The target is acyl carrier protein from Lactobacillales.

Target sequence: MLPTNTTVEIVSQLLVERFGVDENKVGNDLVFSRDLGADSLDIIEVVMQLEDKFEIRIADDDLENIQTMGDLVRIIDHEVASK

Starting nanobody, numbered sequentially along the chain: ELQLVESGGGLVQAGGSLTVSCAASGFTFSIYAMGWSRQAPGKERELVAAILRDRYTYYADTVKGRFTISRDNAKNTLYLQMNSLKPEDTAMYYCAATIYSGGNRRFTDIDYWGQGTQVTVSG

A model of the two together, with the target as the first chain:
């Protein structure tokens, strides 16, 4: 069992692994389309990984509002707090 | 083993509508992410639409607003409703399936393809 990490740390690690980007370029102000070249399918796939990791469910309406890493972190924190 | 069989293709005039279907057999349909890809002559196969985890939908920009993907797990059938068809939509349409299991899979790693159904849009 790994030590508990913050949502920011977990999402950062996933993005580094999935997109092959530098750790120092990942943060809440990262824009998925501009900075990663991610399309909506990439975002869906990232969301599904994070749903599994955090054992949460992210609503379709929330998915449409994800443009930055900060958006994603905020949604995850909200869903985790509501468990 | 999963088998995918497309049907419903045909000739349609520009501006028209057509629904293609994909019947699946030989597996538990609900565990698969499903999608439609298309290939026009001389071009690479491109993902057109996908439905993931029975809830998330993806559409390529070129079809967004005109095409609708849906699935019926009780009938093991995937659908693509195509409206406002353009000559550029002319292609062989393929049903695709893959499993997202435990992490980092991408929908580009397709486990099963159908044989395709031809859609031809005349201008």

All structures are computer models, and each binding outcome is predicted from them rather than measured.

The first design is Y56H/R106Y. Binder Y56, in CDR2, lies against target I44, M48, E51 and L63 and hydrogen-bonds to E51 and the I58 backbone. Binder R106, in CDR3, rests on target R18 and hydrogen-bonds to its backbone. The design comes out behind in the prediction, so the starting nanobody remains the template, the best design so far. No reliable binding geometry emerges, and neither substitution can be singled out.

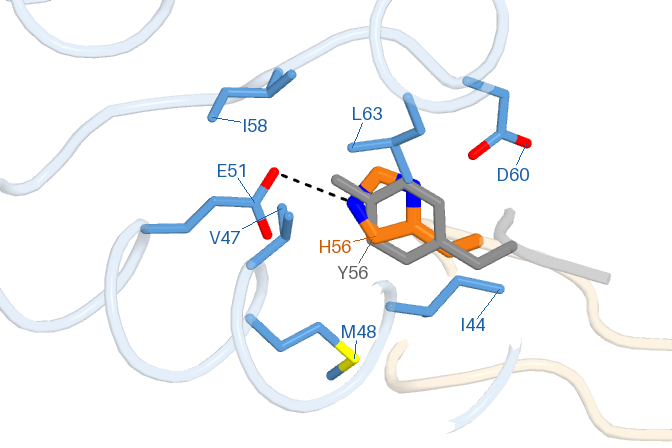
Y56H, with the old side chain gray, the new one orange, and target residues including I44, M48 and E51 blue. In every panel, a dashed line is a polar contact in that particular model; the text counts only contacts that most of the models share.

D54G replaces a CDR2 aspartate that has no stable contact with the target. Predicted binding is improved, and this becomes the template. Glycine makes no contact either, but binder Y32 takes over from Y100 in hydrogen-bonding to target E45 and packing against E45 and M48. Removing a negative charge near an acidic surface may help, as may added loop flexibility.

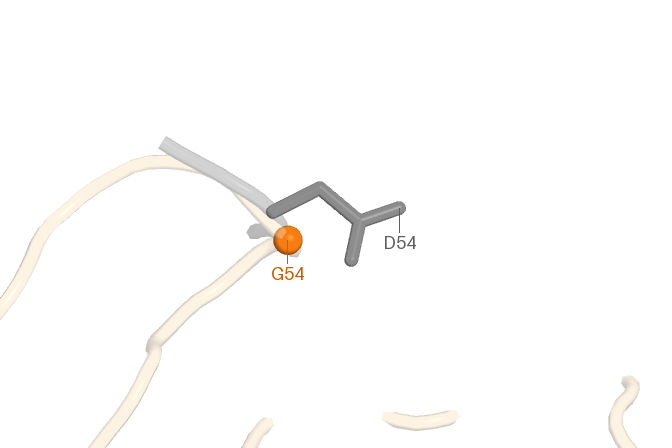
D54G, with no target residue near enough to draw.

N104R replaces a CDR3 asparagine that hydrogen-bonds to target Q49. The design is far inferior by the score and is dropped. Arginine only grazes target E17 and Q49, so in this loop it may give up a hydrogen bond for little in return.

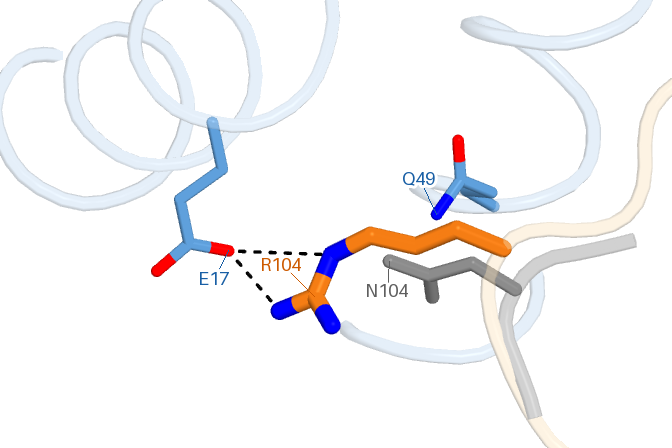
N104R beside target E17 and Q49.

Y100I changes a CDR3 tyrosine that now only brushes target M48. Predicted binding is greatly reduced, and the template stands. The nanobody cannot be placed with confidence, and such a faint original contact does not explain the loss.

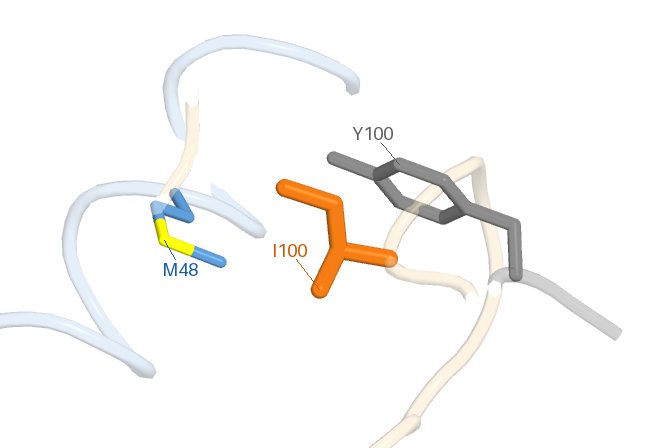
Y100I beside target M48.

Y32L replaces the CDR1 tyrosine that hydrogen-bonds to target E45 and lies against E45 and M48. It comes out behind in the prediction. Leucine keeps no lasting contact, and binder L52 loses target E45, although binder Y100 returns to target M48. Leucine probably lacks the reach, as well as the hydroxyl, to serve both target residues.

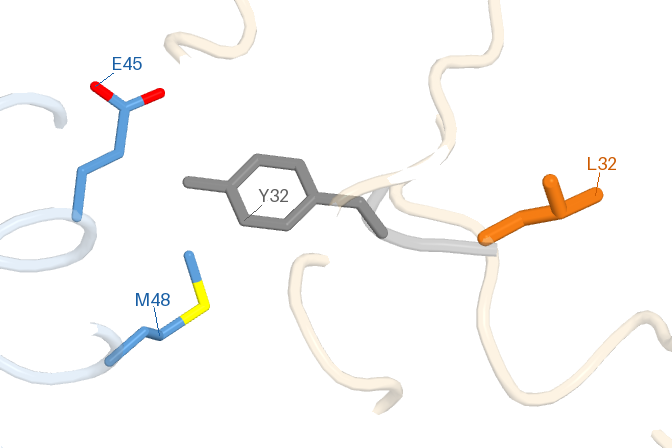
Y32L with target E45 and M48.

Y56L/R105N/R106Y alters two loops. Binder Y56 holds its original contacts, R105 skims target R18 and E45, and R106 forms a salt bridge with target D42. The design is inferior by the score and is not kept. The nanobody shifts, placing L56 against target I43 and I44 and Y106 against target E45, while N105 is unengaged and Y32 loses its contacts. Lost polar anchors may explain the shift, but the substitutions' separate effects are unknown.

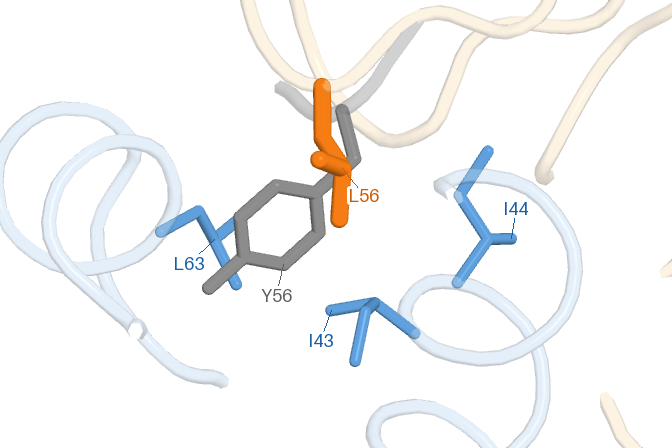
Y56L with target I43, I44 and L63, the old binder overlaid on the new pose.

F29S/A33G shrinks two CDR1 residues, neither in steady contact with the target. The pair comes out ahead in the prediction and joins D54G in the template. The new residues also stay out of the interface, so contacts do not explain the gain.

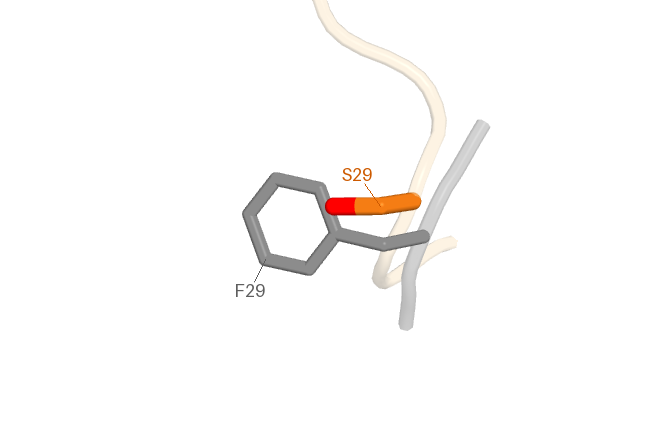
F29S, with no target residue within drawing range.

Y58I replaces a CDR2 tyrosine resting on target S40 and L41. Predicted binding is sharply reduced. Isoleucine touches target L41 and I44, but binder L52 loses target I44 and binder Y56 no longer packs against target E51. A branched side chain may fit here less well than a flat ring, disturbing its neighbours.

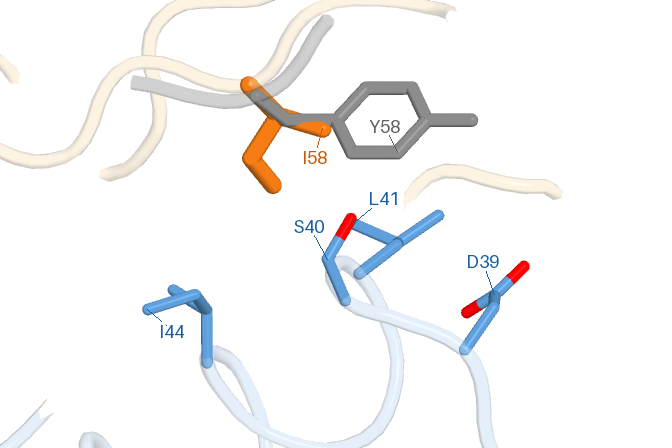
Y58I with target D39, S40, L41 and I44.

Y56R replaces the tyrosine now packed against target I44, M48 and E51 and hydrogen-bonded to E51 and the I58 backbone. The design is inferior by the score, so tyrosine stays. Arginine keeps the backbone bond and much of the packing, and forms salt bridges with target E51 and D60. However, binder R53 loses its bridge to target E51 and its bond to the M48 backbone, and binder L52 loses target I44. The arginines may compete for one carboxylate, offsetting the new charge pairs.

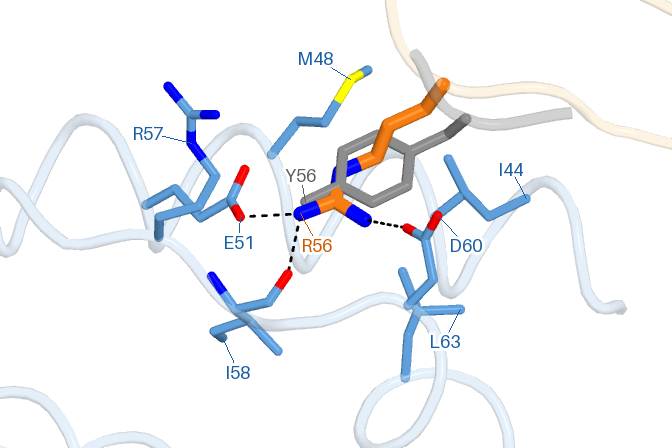
Y56R among target residues including I44, M48, E51 and D60.

In Y32R/R106H, the original tyrosine engages target E45 and M48, and the original arginine lies along target R18, bonded to its backbone. The design falls far behind in the prediction. H106 hydrogen-bonds to target R18 and E45, but R32 finds no stable partner and binder R55 loses a salt bridge to target D60. Given Y32L, losing the tyrosine probably contributes.

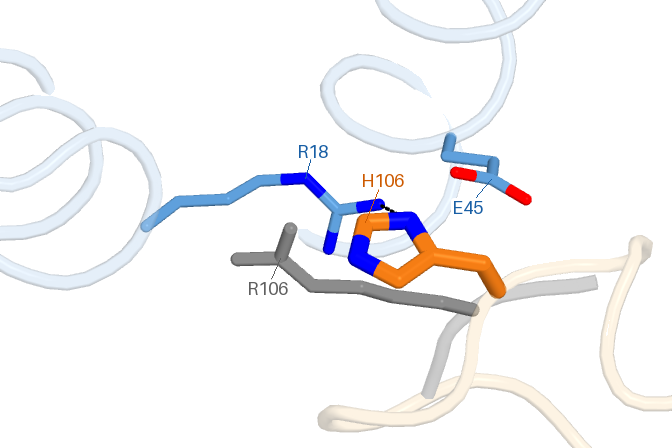
R106H with target R18 and E45.

Y100E/G102P/N104R changes three CDR3 residues, of which only N104 has a steady contact, its hydrogen bond to target Q49. The design is superior by the score and becomes the template. E100 and P102 make no lasting contact, and R104 again only grazes target E17 and Q49. Binder R106 gains a salt bridge to target D42, while binder R53 loses its bridge to target E51 but also its proximity to the like-charged target R57. N104R alone is unfavorable on an earlier template, so its effect seems to depend on context, perhaps the shape of the loop.

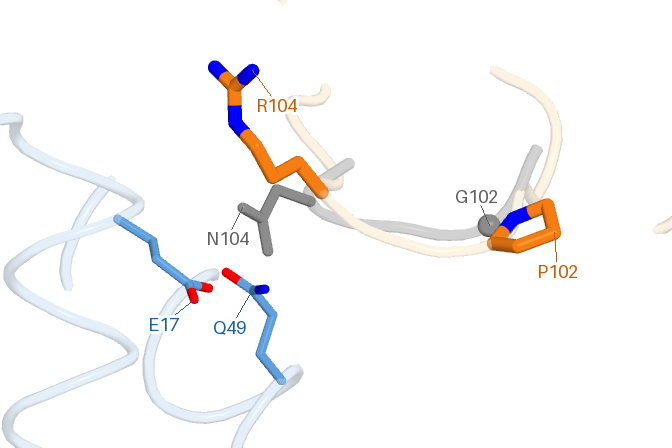
N104R and G102P with target E17 and Q49.

L52F/E100Y enlarges a CDR2 leucine packed against target E45 and M48 and restores tyrosine at a position without stable contacts. Predicted binding is strongly reduced, and neither is kept. F52 lies against target L41, I44 and M48, Y100 brushes target D52, and binder Y32 loses its hydrogen bond to target E45. The phenyl ring may crowd the interface, though the reversion could also be responsible.

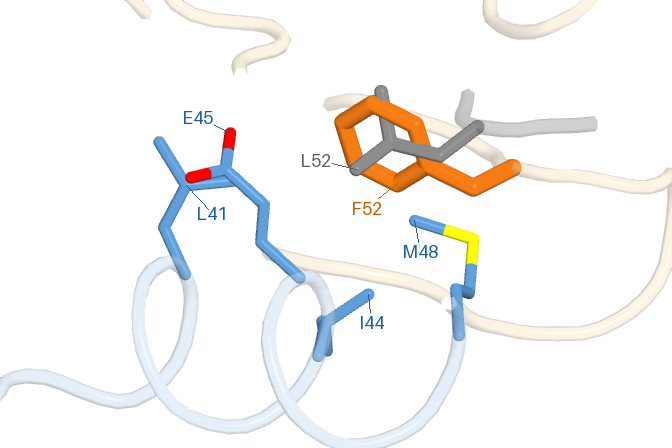
L52F with target L41, I44, E45 and M48.

Y32T/Y56N/T57V replaces the two tyrosines that cover target M48 and hydrogen-bond to E45 and E51, plus a threonine that skims target I44. It is far inferior by the score. Modelling yields no dependable complex, plausibly because short polar side chains cannot stand in for both rings.

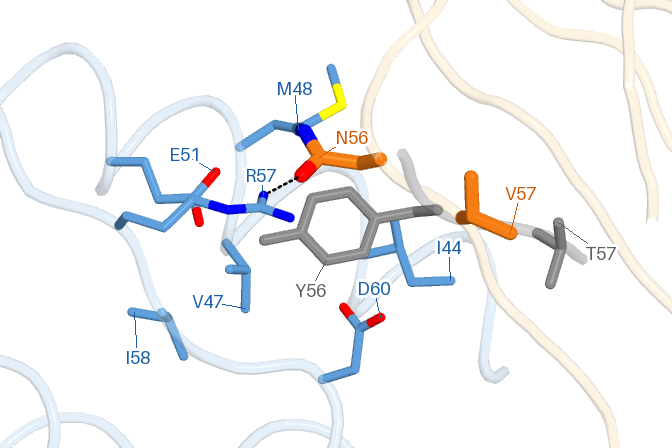
Y56N and T57V with target residues including I44, V47, M48 and E51.

R53S removes a CDR2 arginine that lies on target M48 and forms a salt bridge with target D52. It comes out behind in the prediction, so arginine stays. Serine scarcely reaches M48, and binder R106 loses its bridge to target D42. Arginine likely supplies both length for packing and a complementary charge.

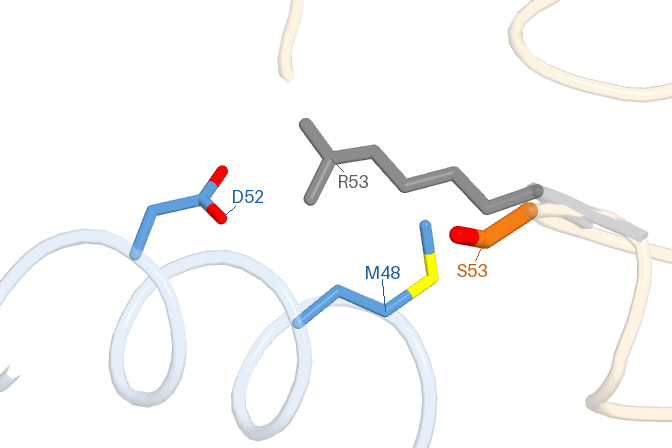
R53S with target M48 and D52.

R53S/S101P/P102G removes the same contacts and moves the CDR3 proline one place earlier, between positions that have no steady target contact. Predicted binding is greatly reduced. S53 again hardly meets target M48, and a new salt bridge from binder R105 to target D52 does not compensate. The larger loss than with R53S alone suggests that CDR3 backbone shape matters.

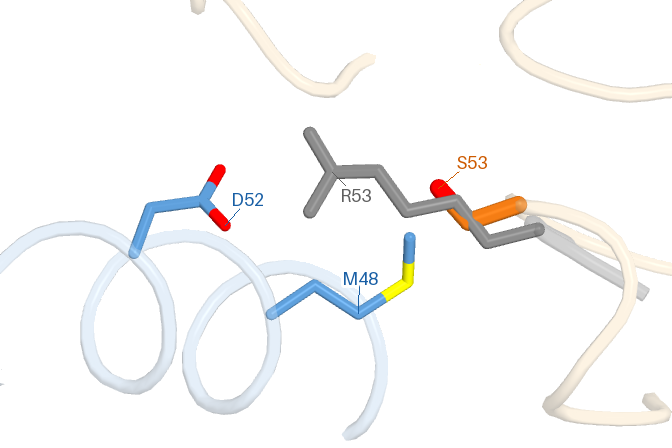
R53S in the triple substitution, with target M48 and D52.

Y58L replaces the tyrosine lying against target L41. The design is far inferior by the score. Leucine touches target L41 and I44, while binder L52 loses target E45 and the backbone of binder R105 loses its hydrogen bond to target R18. As with isoleucine, hydrophobicity alone seems unable to replace tyrosine.

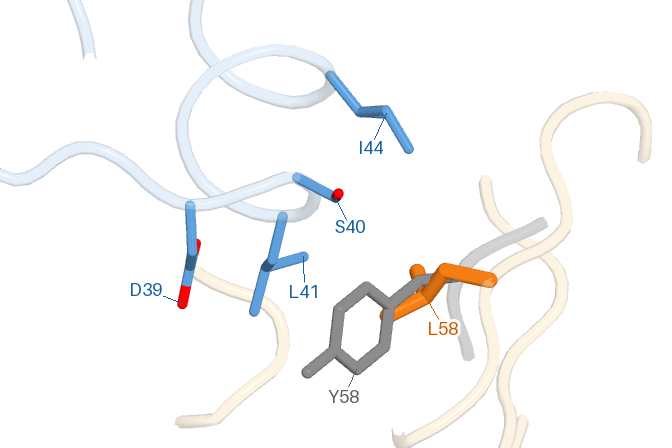
Y58L with target D39, S40, L41 and I44.

The best design overall is F29S/A33G/D54G/Y100E/G102P/N104R, which has a confidently modelled interface and comes out far ahead of the starting nanobody in the prediction.

Final sequence: ELQLVESGGGLVQAGGSLTVSCAASGFTSSIYGMGWSRQAPGKERELVAAILRGRYTYYADTVKGRFTISRDNAKNTLYLQMNSLKPEDTAMYYCAATIESPGRRRFTDIDYWGQGTQVTVSG

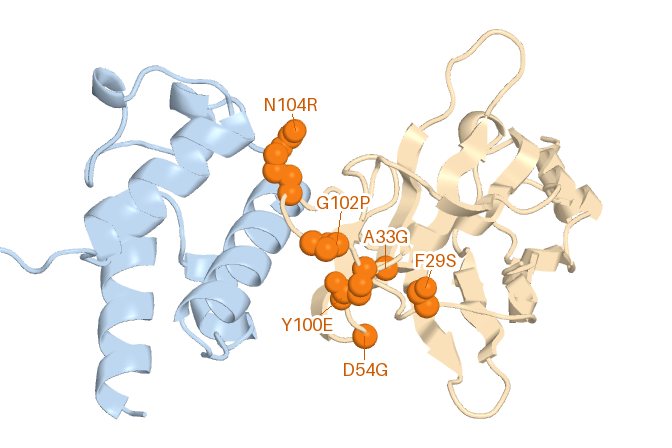
The whole final complex, with the target pale blue, the binder pale orange and side chains that differ from the start as orange spheres.

The predictions favor a binder that covers the target's hydrophobic L41, I44 and M48 while pairing with the surrounding acids. On the binder, that means tyrosines at 32 and 56 to combine packing with hydrogen bonds to target E45 and E51, tyrosine at 58 against target L41, and probably leucine at 52. Binder arginines 53, 55 and 106 meet target D52, E51 and D42 respectively, although only R53 is tested alone.

The predicted gains come from substitutions around these contacts: smaller residues in CDR1, glycine at 54, and the combined CDR3 change. The predictions disfavor aliphatic replacements for the interface tyrosines, shortening R53, and adding arginine simply because the target is acidic.